# Designing a nanobody against ribosomal protein uS2c

The starting design is a 121-residue nanobody modelled against a mostly helical surface of the small ribosomal subunit protein uS2c (rps2) from Bigelowiella natans. All structures and binding effects here are computed predictions, not experimental measurements.

Target sequence: MNFELKNFNTIRINKNQTILIKTTNLENSSKEDTYQFILKMLKAGVHFGHKIKKWNPKMSPFIYQKLQGIHIIDIIQSYTYLKKACKLVYSKSLTDNYNTFLFVGTKKQSPIPNSIFYHASRCNSFYINNKWLSGMLTNWENTTRSINTLKYLKVYQKTNMFSKLSMKTHSIIDKKKNRLEKYFGGIQNMTSLPSTVILVGQHNEITASKECRKLGINNITILDTDCNPEFVDLFIPANDDSSSSLNLILGELQVAINIGRQKFCENLKTWKNSSSILKQI

Starting design: EVQLVESGGGLVQPGGSLRLSCAASGFTFSDYYMAWYRQAPGKGRELVAGIYSDDSTSYADSVKGRFTISRDNAKNTLYLQMNSLRPEDTAVYYCARDDYTWGSYTYFDYWGQGTLVTVSS

Co-folded model of the target and the binder:
Amino acid sequence: MNFELKNFNTIRINKNQTILIKTTNLENSSKEDTYQFILKMLKAGVHFGHKIKKWNPKMSPFIYQKLQGIHIIDIIQSYTYLKKACKLVYSKSLTDNYNTFLFVGTKKQSPIPNSIFYHASRCNSFYINNKWLSGMLTNWENTTRSINTLKYLKVYQKTNMFSKLSMKTHSIIDKKKNRLEKYFGGIQNMTSLPSTVILVGQHNEITASKECRKLGINNITILDTDCNPEFVDLFIPANDDSSSSLNLILGELQVAINIGRQKFCENLKTWKNSSSILKQI
Amino acid sequence: EVQLVESGGGLVQPGGSLRLSCAASGFTFSDYYMAWYRQAPGKGRELVAGIYSDDSTSYADSVKGRFTISRDNAKNTLYLQMNSLRPEDTAVYYCARDDYTWGSYTYFDYWGQGTLVTVSS
């Protein structure tokens, strides 16, 4: 079978009438795509864990070996879990509800806050990248009040009444708005709780993990060798310290979310073509 | 050669029940996200219910508490139990394997022919 000579890119996007698509060509090409993606993960340093003495023994099944004083994460498992996570977020993004995803990562002096902001912004999702305040999800009423205060101050600062206030009053309002923007800016347009939270840096986000568990919100976490897998519903064993590793993993999640949202829009457009099926049935 | 064949549609009175079935072949059934979609005349396709590879489930708000998605991996069959049916549930119901094709950054789905459910007195 000459799969390399045949078009393995025969992925067909179903239209309203599509019933059967052959998938055998995709399966054969996926071995080469898998190898190339694993090389990309290795180049990004996804497999480099923490120093051996910092490890959490519960991560033992996901460690391939020890090398030069650090644990090496099993890259095949990293790939498998990333693939599962991407498929899950794709499936969950088949909706017009933009409140679905919240990205969380606040570890200072690391690439995490910037990577969280960058990727959440590029898939129309929400983020917390400065500080997780206790009760942000479990006390949603109070969080909503803080969001509404932030929105009010932003509008108020543009009014003629605000421009006429004393310099002292300007400073007080500006400080309050800036504090609220710092903590709530990434969620200011959220109208309901998310169904899925993507976490990076478990040790800094343990309160967020516990709130997700209490509320039954799905938690997807990048777990380095010093993390506890018992606190998460789905995890990706991977390096959470390097910018290249984080951007690869969060970038794949970002793309999967965007593709699912695109799929949802395409589904709405195909209703015109489905009218002939409805008459036949 | 992926095949999805829906059955179990029909005419039912409001408040009644139906169970839709989708016979699947040509793939490892348990590895995939499977879903039921519906399309009423003049409306876009609506996701009704989905079942993930880990057997967790999701439902549209309009059907929560009335519809139950399930699957039997031994029989390669997806089910939708529809209870307390309403006229608004009238649509063609489609079984779908809906998947993200990682590596090529595309979505990919297979659809059955659909089965008509009509809820009217």

Numbering is sequential along each chain, without an antibody scheme, and residues belong to the binder unless marked as the target's. CDR3 supplies most of the interface. Trp102 lies against target Phe37, Tyr79, Leu82 and Lys83, while Tyr100 meets target Cys86, Lys87, Tyr90, Ala256 and Ile259. Asp99 pairs with target Lys87, and Asp98 and Asp109 with target Lys263. Tyr33 in CDR1 and Tyr52 in CDR2 sit around target Ser91.

Each design is built from, and compared with, the best one so far, called the baseline.

1. Do Asp99 to Trp, Thr101 to Val and Phe108 to Tyr make the binder less effective? Of these CDR3 residues, only Asp99 has a steady contact, its salt bridge to target Lys87. Prediction: yes, less effective, and the baseline stays. The binder shifts, with Trp99 against target Lys6 and Lys87, Val101 grazing target Asn7, and Tyr108 along target Lys6 to Phe8. These contacts probably fail to repay the lost salt bridge.

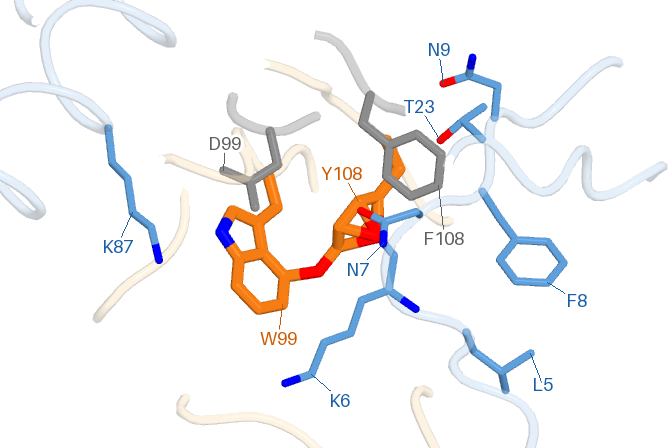
Phe108 to Tyr and Asp99 to Trp, with old side chains gray, new ones orange, and target residues, including Lys6, Phe8 and Lys87, blue. The close-ups each come from a single predicted structure, whose polar contacts are dashed; the description keeps to bonds found in a majority of the models.

2. Do Tyr32 to Asn, Tyr107 to Arg and Phe108 to Thr compromise binding? Tyr107 rests on target Tyr90, Ile259 and Lys263; the others have no steady partner. Prediction: they don't; they strengthen it, and all three enter the baseline. In a shifted pose, Asn32 in CDR1 hydrogen-bonds to target Lys87. Arg107 keeps the tyrosine's neighbours and pairs with target Glu266, though it sits near the positive target Lys263, which loses its salt bridge to Asp98. The new polar contacts may help, but their effects cannot be separated.

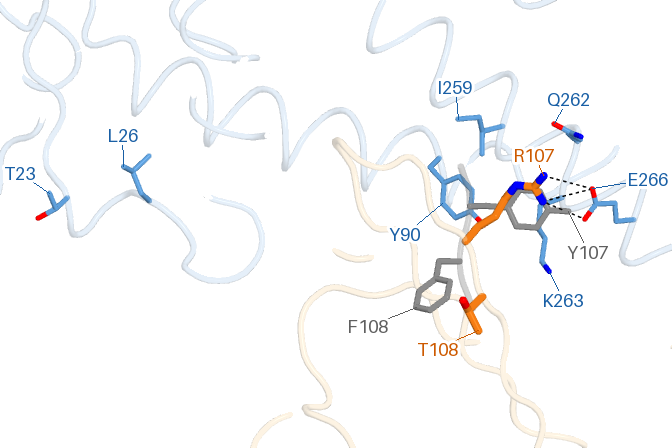
Tyr107 to Arg and Phe108 to Thr, with target Tyr90, Ile259, Lys263 and Glu266.

3. Would you regret ordering Tyr33 to Leu, Asp54 to Ser and Arg107 to Met? Tyr33 touches target Ser91 and Leu94, Asp54 in CDR2 touches target Leu88, and Arg107 pairs with target Glu266. Prediction: probably; binding gets far worse, and the baseline stays. The binder cannot be placed reliably, so its new contacts are unknown. Removing an aromatic ring and two charged groups from the interface may cost too much at once.

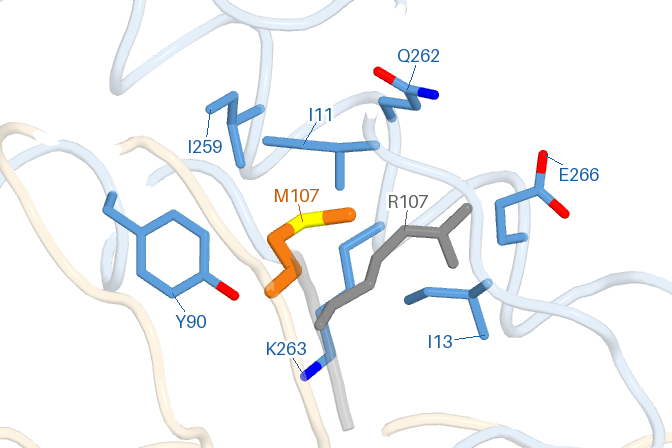
Arg107 to Met, with target Tyr90, Ile259, Lys263 and Glu266.

4. Do Tyr33 to Thr, Gly50 to Tyr and Arg107 to Tyr compromise recognition? Tyr33 and Arg107 have the contacts just described, while Gly50 in CDR2 has no steady one. Prediction: yes, severely, and the design is dropped. No dependable pose emerges. Tyr107 is already accommodated in the starting design, so suspicion falls on losing the ring at position 33 or adding bulk at position 50.

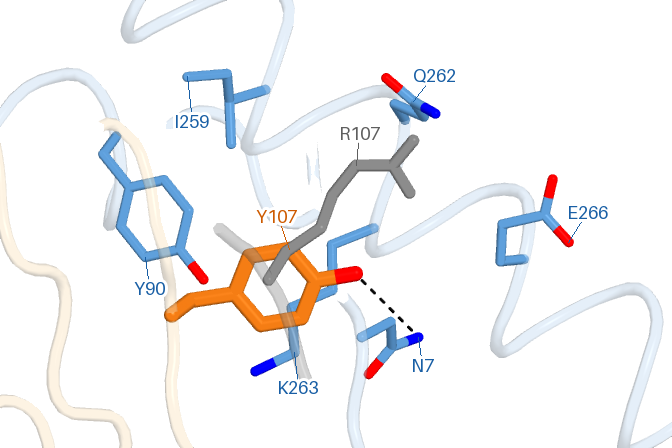
Arg107 to Tyr, with target Asn7, Tyr90, Ile259 and Lys263.

5. How would you characterise the effect of Asn32 to Trp, Ser56 to Glu and Trp102 to Lys? Asn32 bonds to target Lys87, and Ser56 in CDR2 grazes target Lys92 and Asn218. Trp102 covers the patch around target Phe37 and Leu82 and hydrogen-bonds to target Glu252. Prediction: very unfavourable; binding suffers greatly, and the baseline stays. The complex has no trustworthy arrangement. Lysine is plausibly a poor substitute for a broad ring on this largely nonpolar patch, though the other replacements may contribute.

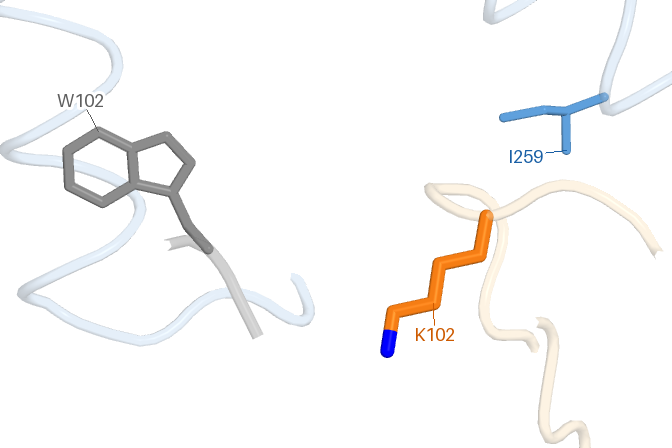
Trp102 to Lys, with the earlier binder overlaid on the new pose and target Ile259 drawn.

6. What happens to binding with Thr106 to Arg, Arg107 to Tyr and Tyr110 to His? Of these CDR3 residues, only Arg107 steadily engages the target, at Tyr90, Ile259, Lys263 and Glu266. Prediction: binding increases, and all three are carried forward. Tyr107 keeps the packing but gives up the salt bridge, and Asp98 again pairs with target Lys263. Removing a positive charge beside that lysine may help, although Arg106 and His110 could matter without any steady contact.

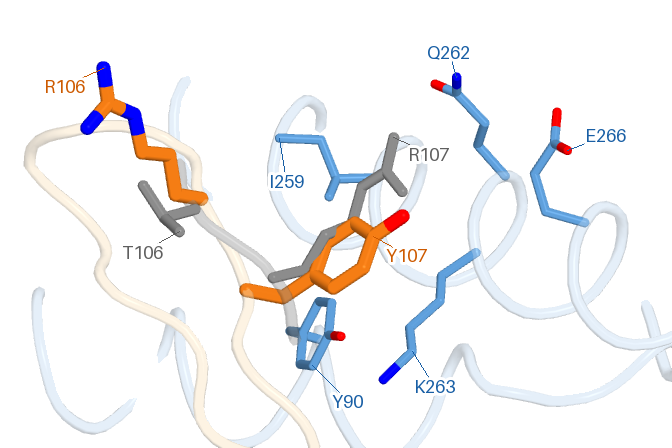
Arg107 to Tyr and Thr106 to Arg, with target Tyr90, Ile259, Lys263 and Glu266.

7. Do Thr101 to Lys and Arg106 to Glu render the binder less effective? Neither old residue touches the target consistently. Prediction: no; about equally effective, so the baseline stays. Neither new side chain finds a partner, which may explain the tolerance. The pose shifts, and framework Arg45 gains backbone hydrogen bonds to target Trp271 and Asn273 without evident benefit.

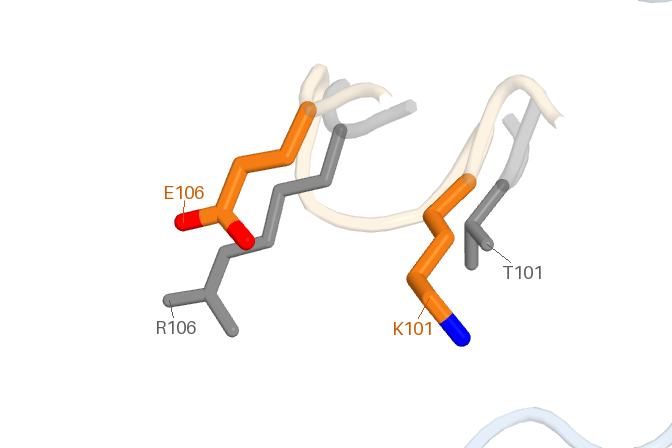
Arg106 to Glu and Thr101 to Lys, with no target residue near enough to draw.

8. Does Ser30 to Asp compromise binding? This CDR1 serine has no lasting target contact. Prediction: no, binding is essentially intact, and the baseline keeps serine. Asp30 also lacks a partner, so its charge probably matters little. Contacts gained elsewhere, including Tyr52 against target Leu88, bring no clear advantage.

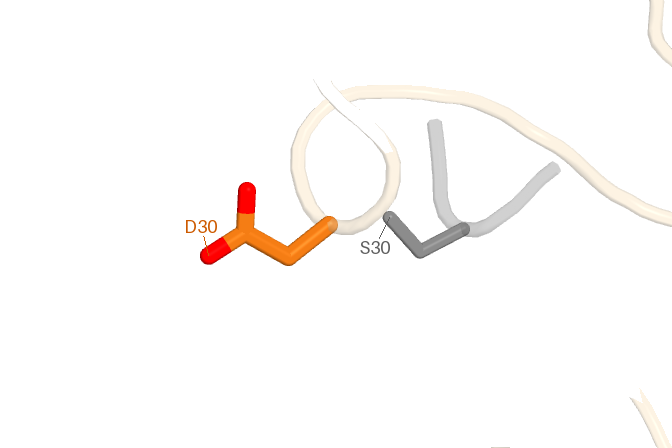
Ser30 to Asp, with no target residue within drawing distance.

9. Is Ser53 to Pro a replacement you would regret ordering? Ser53 in CDR2 only brushes target Leu88. Prediction: probably; binding gets worse, and serine stays. Pro53 lightly touches target Leu88 and Ser91, and the binder shifts, taking Arg45 out of its packing against target Trp271. Proline restricts the backbone and lacks an amide hydrogen, which may distort this loop.

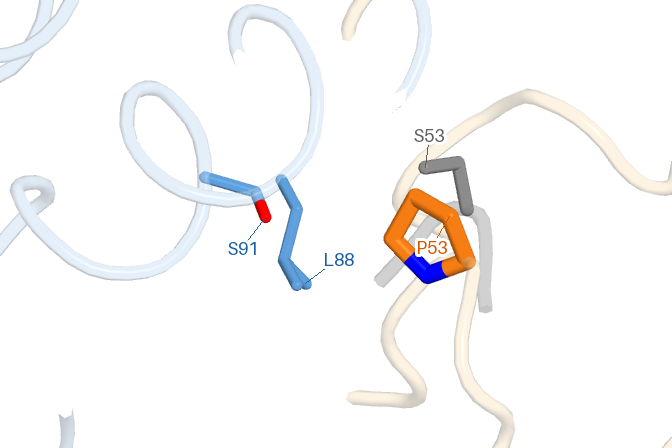
Ser53 to Pro, with target Leu88 and Ser91.

10. Does Thr101 to Lys alone compromise recognition? Thr101 lies between Tyr100 and Trp102 but has no steady target contact itself. Prediction: no, recognition improves slightly, and Lys101 joins the baseline. The lysine finds no partner either, so the contacts do not explain this small gain.

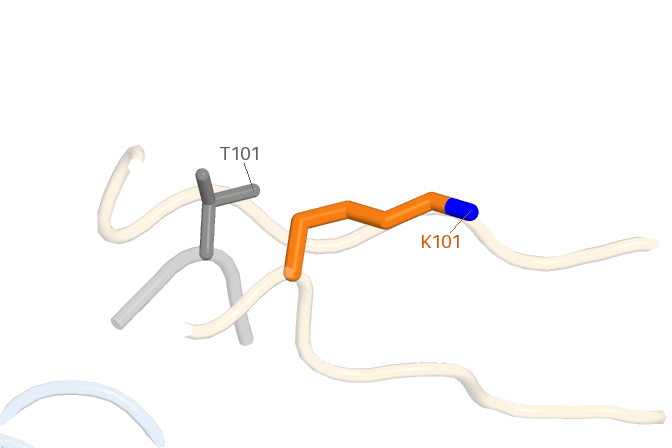
Thr101 to Lys, with no target residue close enough to show.

11. What is the effect of Lys101 to Thr with Ser104 to Asp? Lys101 has no partner, while Ser104 in CDR3 skims target Ile21, Lys22, Thr24 and Leu26. Prediction: unfavourable; binding suffers, and neither is kept. Asp104 lands near target Asp33, the pose shifts, and Tyr107 leaves target Ile259. Repulsion between the aspartates is a likely cause, on top of surrendering the small benefit of Lys101.

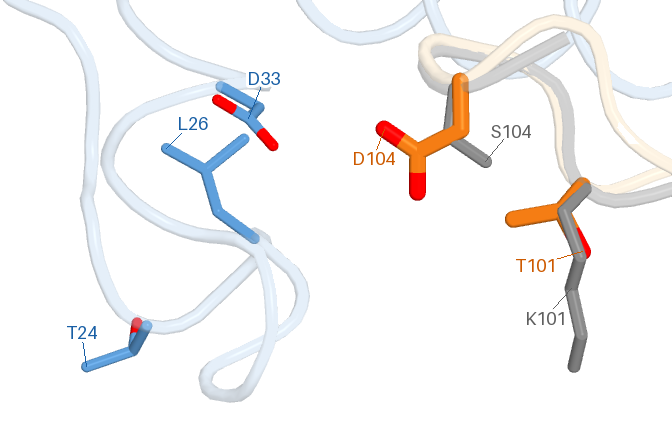
Ser104 to Asp and Lys101 to Thr, with target Thr24, Leu26 and Asp33.

12. What happens to binding with Tyr33 to Met? The tyrosine lies against target Ser91 and Leu94. Prediction: binding decreases, and tyrosine stays. Met33 retains only target Ser91. As the binder shifts, Asp98 loses its hydrogen bond to target Tyr90, and Tyr107 loses target Ile259. The flat ring probably steadies the wider interface, consistent with designs 3 and 4, which also remove it.

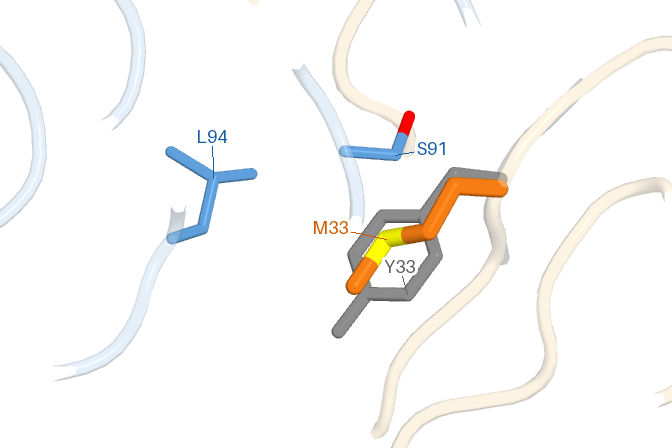
Tyr33 to Met, with target Ser91 and Leu94.

13. Do Gly103 to Pro and Ser104 to Gly make the binder less effective? Gly103 has no steady contact, and Ser104 only skims the target around Thr24. Prediction: no, more effective, and both enter the baseline. In a shifted pose, Pro103 sits against target Asp33 and Phe37, while Gly104 has no partner. Proline may extend the nonpolar surface beside Trp102, with glycine easing the turn, but neither is tested alone.

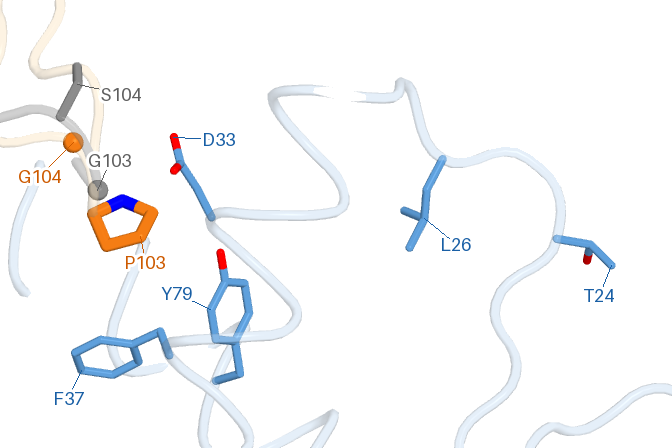
Gly103 to Pro and Ser104 to Gly, with target Asp33, Phe37 and Tyr79.

14. Do Pro103 to Leu and Tyr105 to His compromise binding? Pro103 meets target Asp33 and Phe37; Tyr105 hydrogen-bonds to target Glu252 and touches target Val255. Prediction: yes, binding is compromised, and the baseline stays. Leu103 additionally reaches target Thr34 and Tyr79, and His105 keeps the hydrogen bond. However, the binder shifts and Asp99 loses its salt bridge to target Lys87. Proline's hold on the loop may be worth more than leucine's reach.

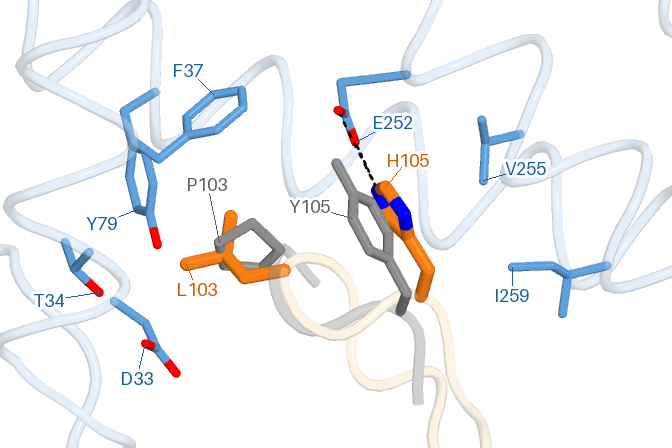
Tyr105 to His and Pro103 to Leu, with target Asp33, Phe37, Glu252 and Val255.

15. Would you regret ordering Ser58 to His, Asp99 to Glu and Tyr105 to His? Ser58 in CDR2 has no steady contact, Asp99 pairs with target Lys87, and Tyr105 meets target Glu252 and Val255. Prediction: not really; binding is about unchanged, and the baseline stays. Glu99 and His105 preserve those interactions, probably because they offer similar chemistry. In the shifted pose, His58 gains target Thr95 while Asp98 loses target Lys263. This points tentatively to Leu103 as the problem in design 14.

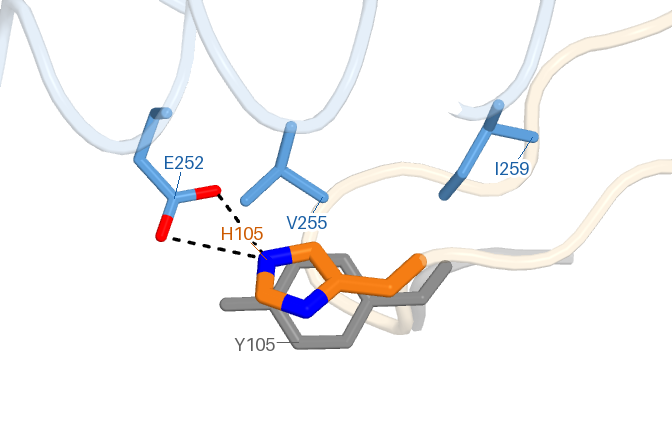
Tyr105 to His, with target Glu252, Val255 and Ile259.

16. Does Asp99 to Lys compromise recognition? Asp99 forms the salt bridge to target Lys87. Prediction: yes, severely, and aspartate stays. No reliable pose is found. The likely reason is that an attraction becomes a repulsion, which fits both the tolerance of glutamate and the poorer result with tryptophan here.

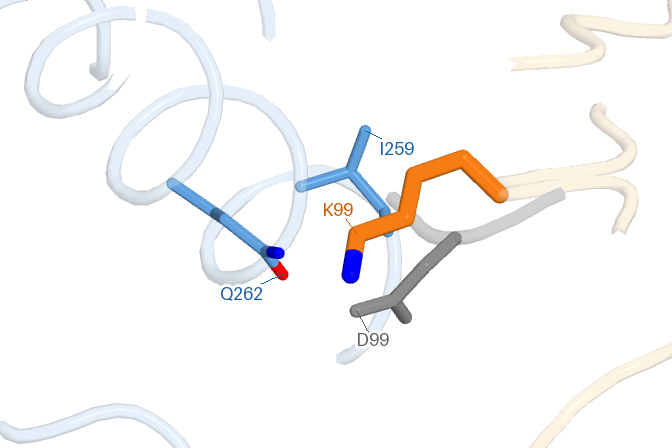
Asp99 to Lys, with the earlier binder overlaid on the new pose and target Ile259 and Gln262 drawn.

Design 13 is the best overall, with a confidently modelled interface and far better predicted binding than the start. It carries Tyr32 to Asn, Thr101 to Lys, Gly103 to Pro, Ser104 to Gly, Thr106 to Arg, Phe108 to Thr and Tyr110 to His.

Final design: EVQLVESGGGLVQPGGSLRLSCAASGFTFSDNYMAWYRQAPGKGRELVAGIYSDDSTSYADSVKGRFTISRDNAKNTLYLQMNSLRPEDTAVYYCARDDYKWPGYRYTDHWGQGTLVTVSS

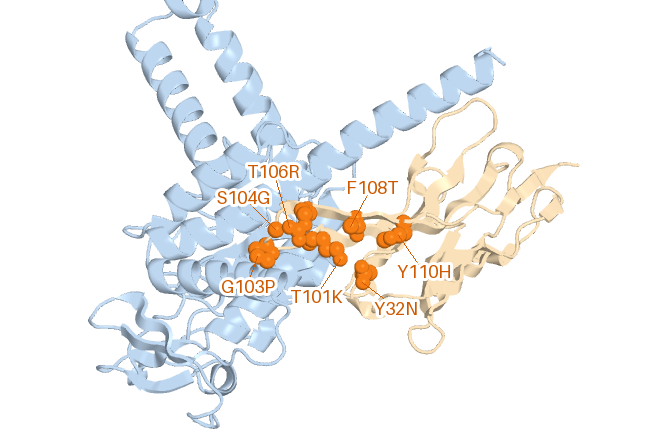
The whole final complex, with the target pale blue, the binder pale orange, and side chains that differ from the start as orange spheres.

Against this target, the predictions favour aromatic packing supported by acidic side chains. Trp102 covers the patch around target Phe37, Tyr100 and Tyr107 lie on target Tyr90 and Ile259, and Tyr33 meets target Ser91 and Leu94. Position 105 suits a ring that can hydrogen-bond to target Glu252. Position 99 calls for an acid facing target Lys87, while Asp98 and Asp109 pair with target Lys263. Asp98, Tyr100 and Asp109 are never replaced, so the case for them rests on modelled contacts alone.

The predictions also favour Pro103 together with Gly104 and, slightly, Lys101. They argue against a positive charge at 99, losing the ring at 33 and proline at 53. With less certainty, because other replacements accompany them, they also disfavour lysine at 102, leucine at 103 and an acid at 104 beside target Asp33.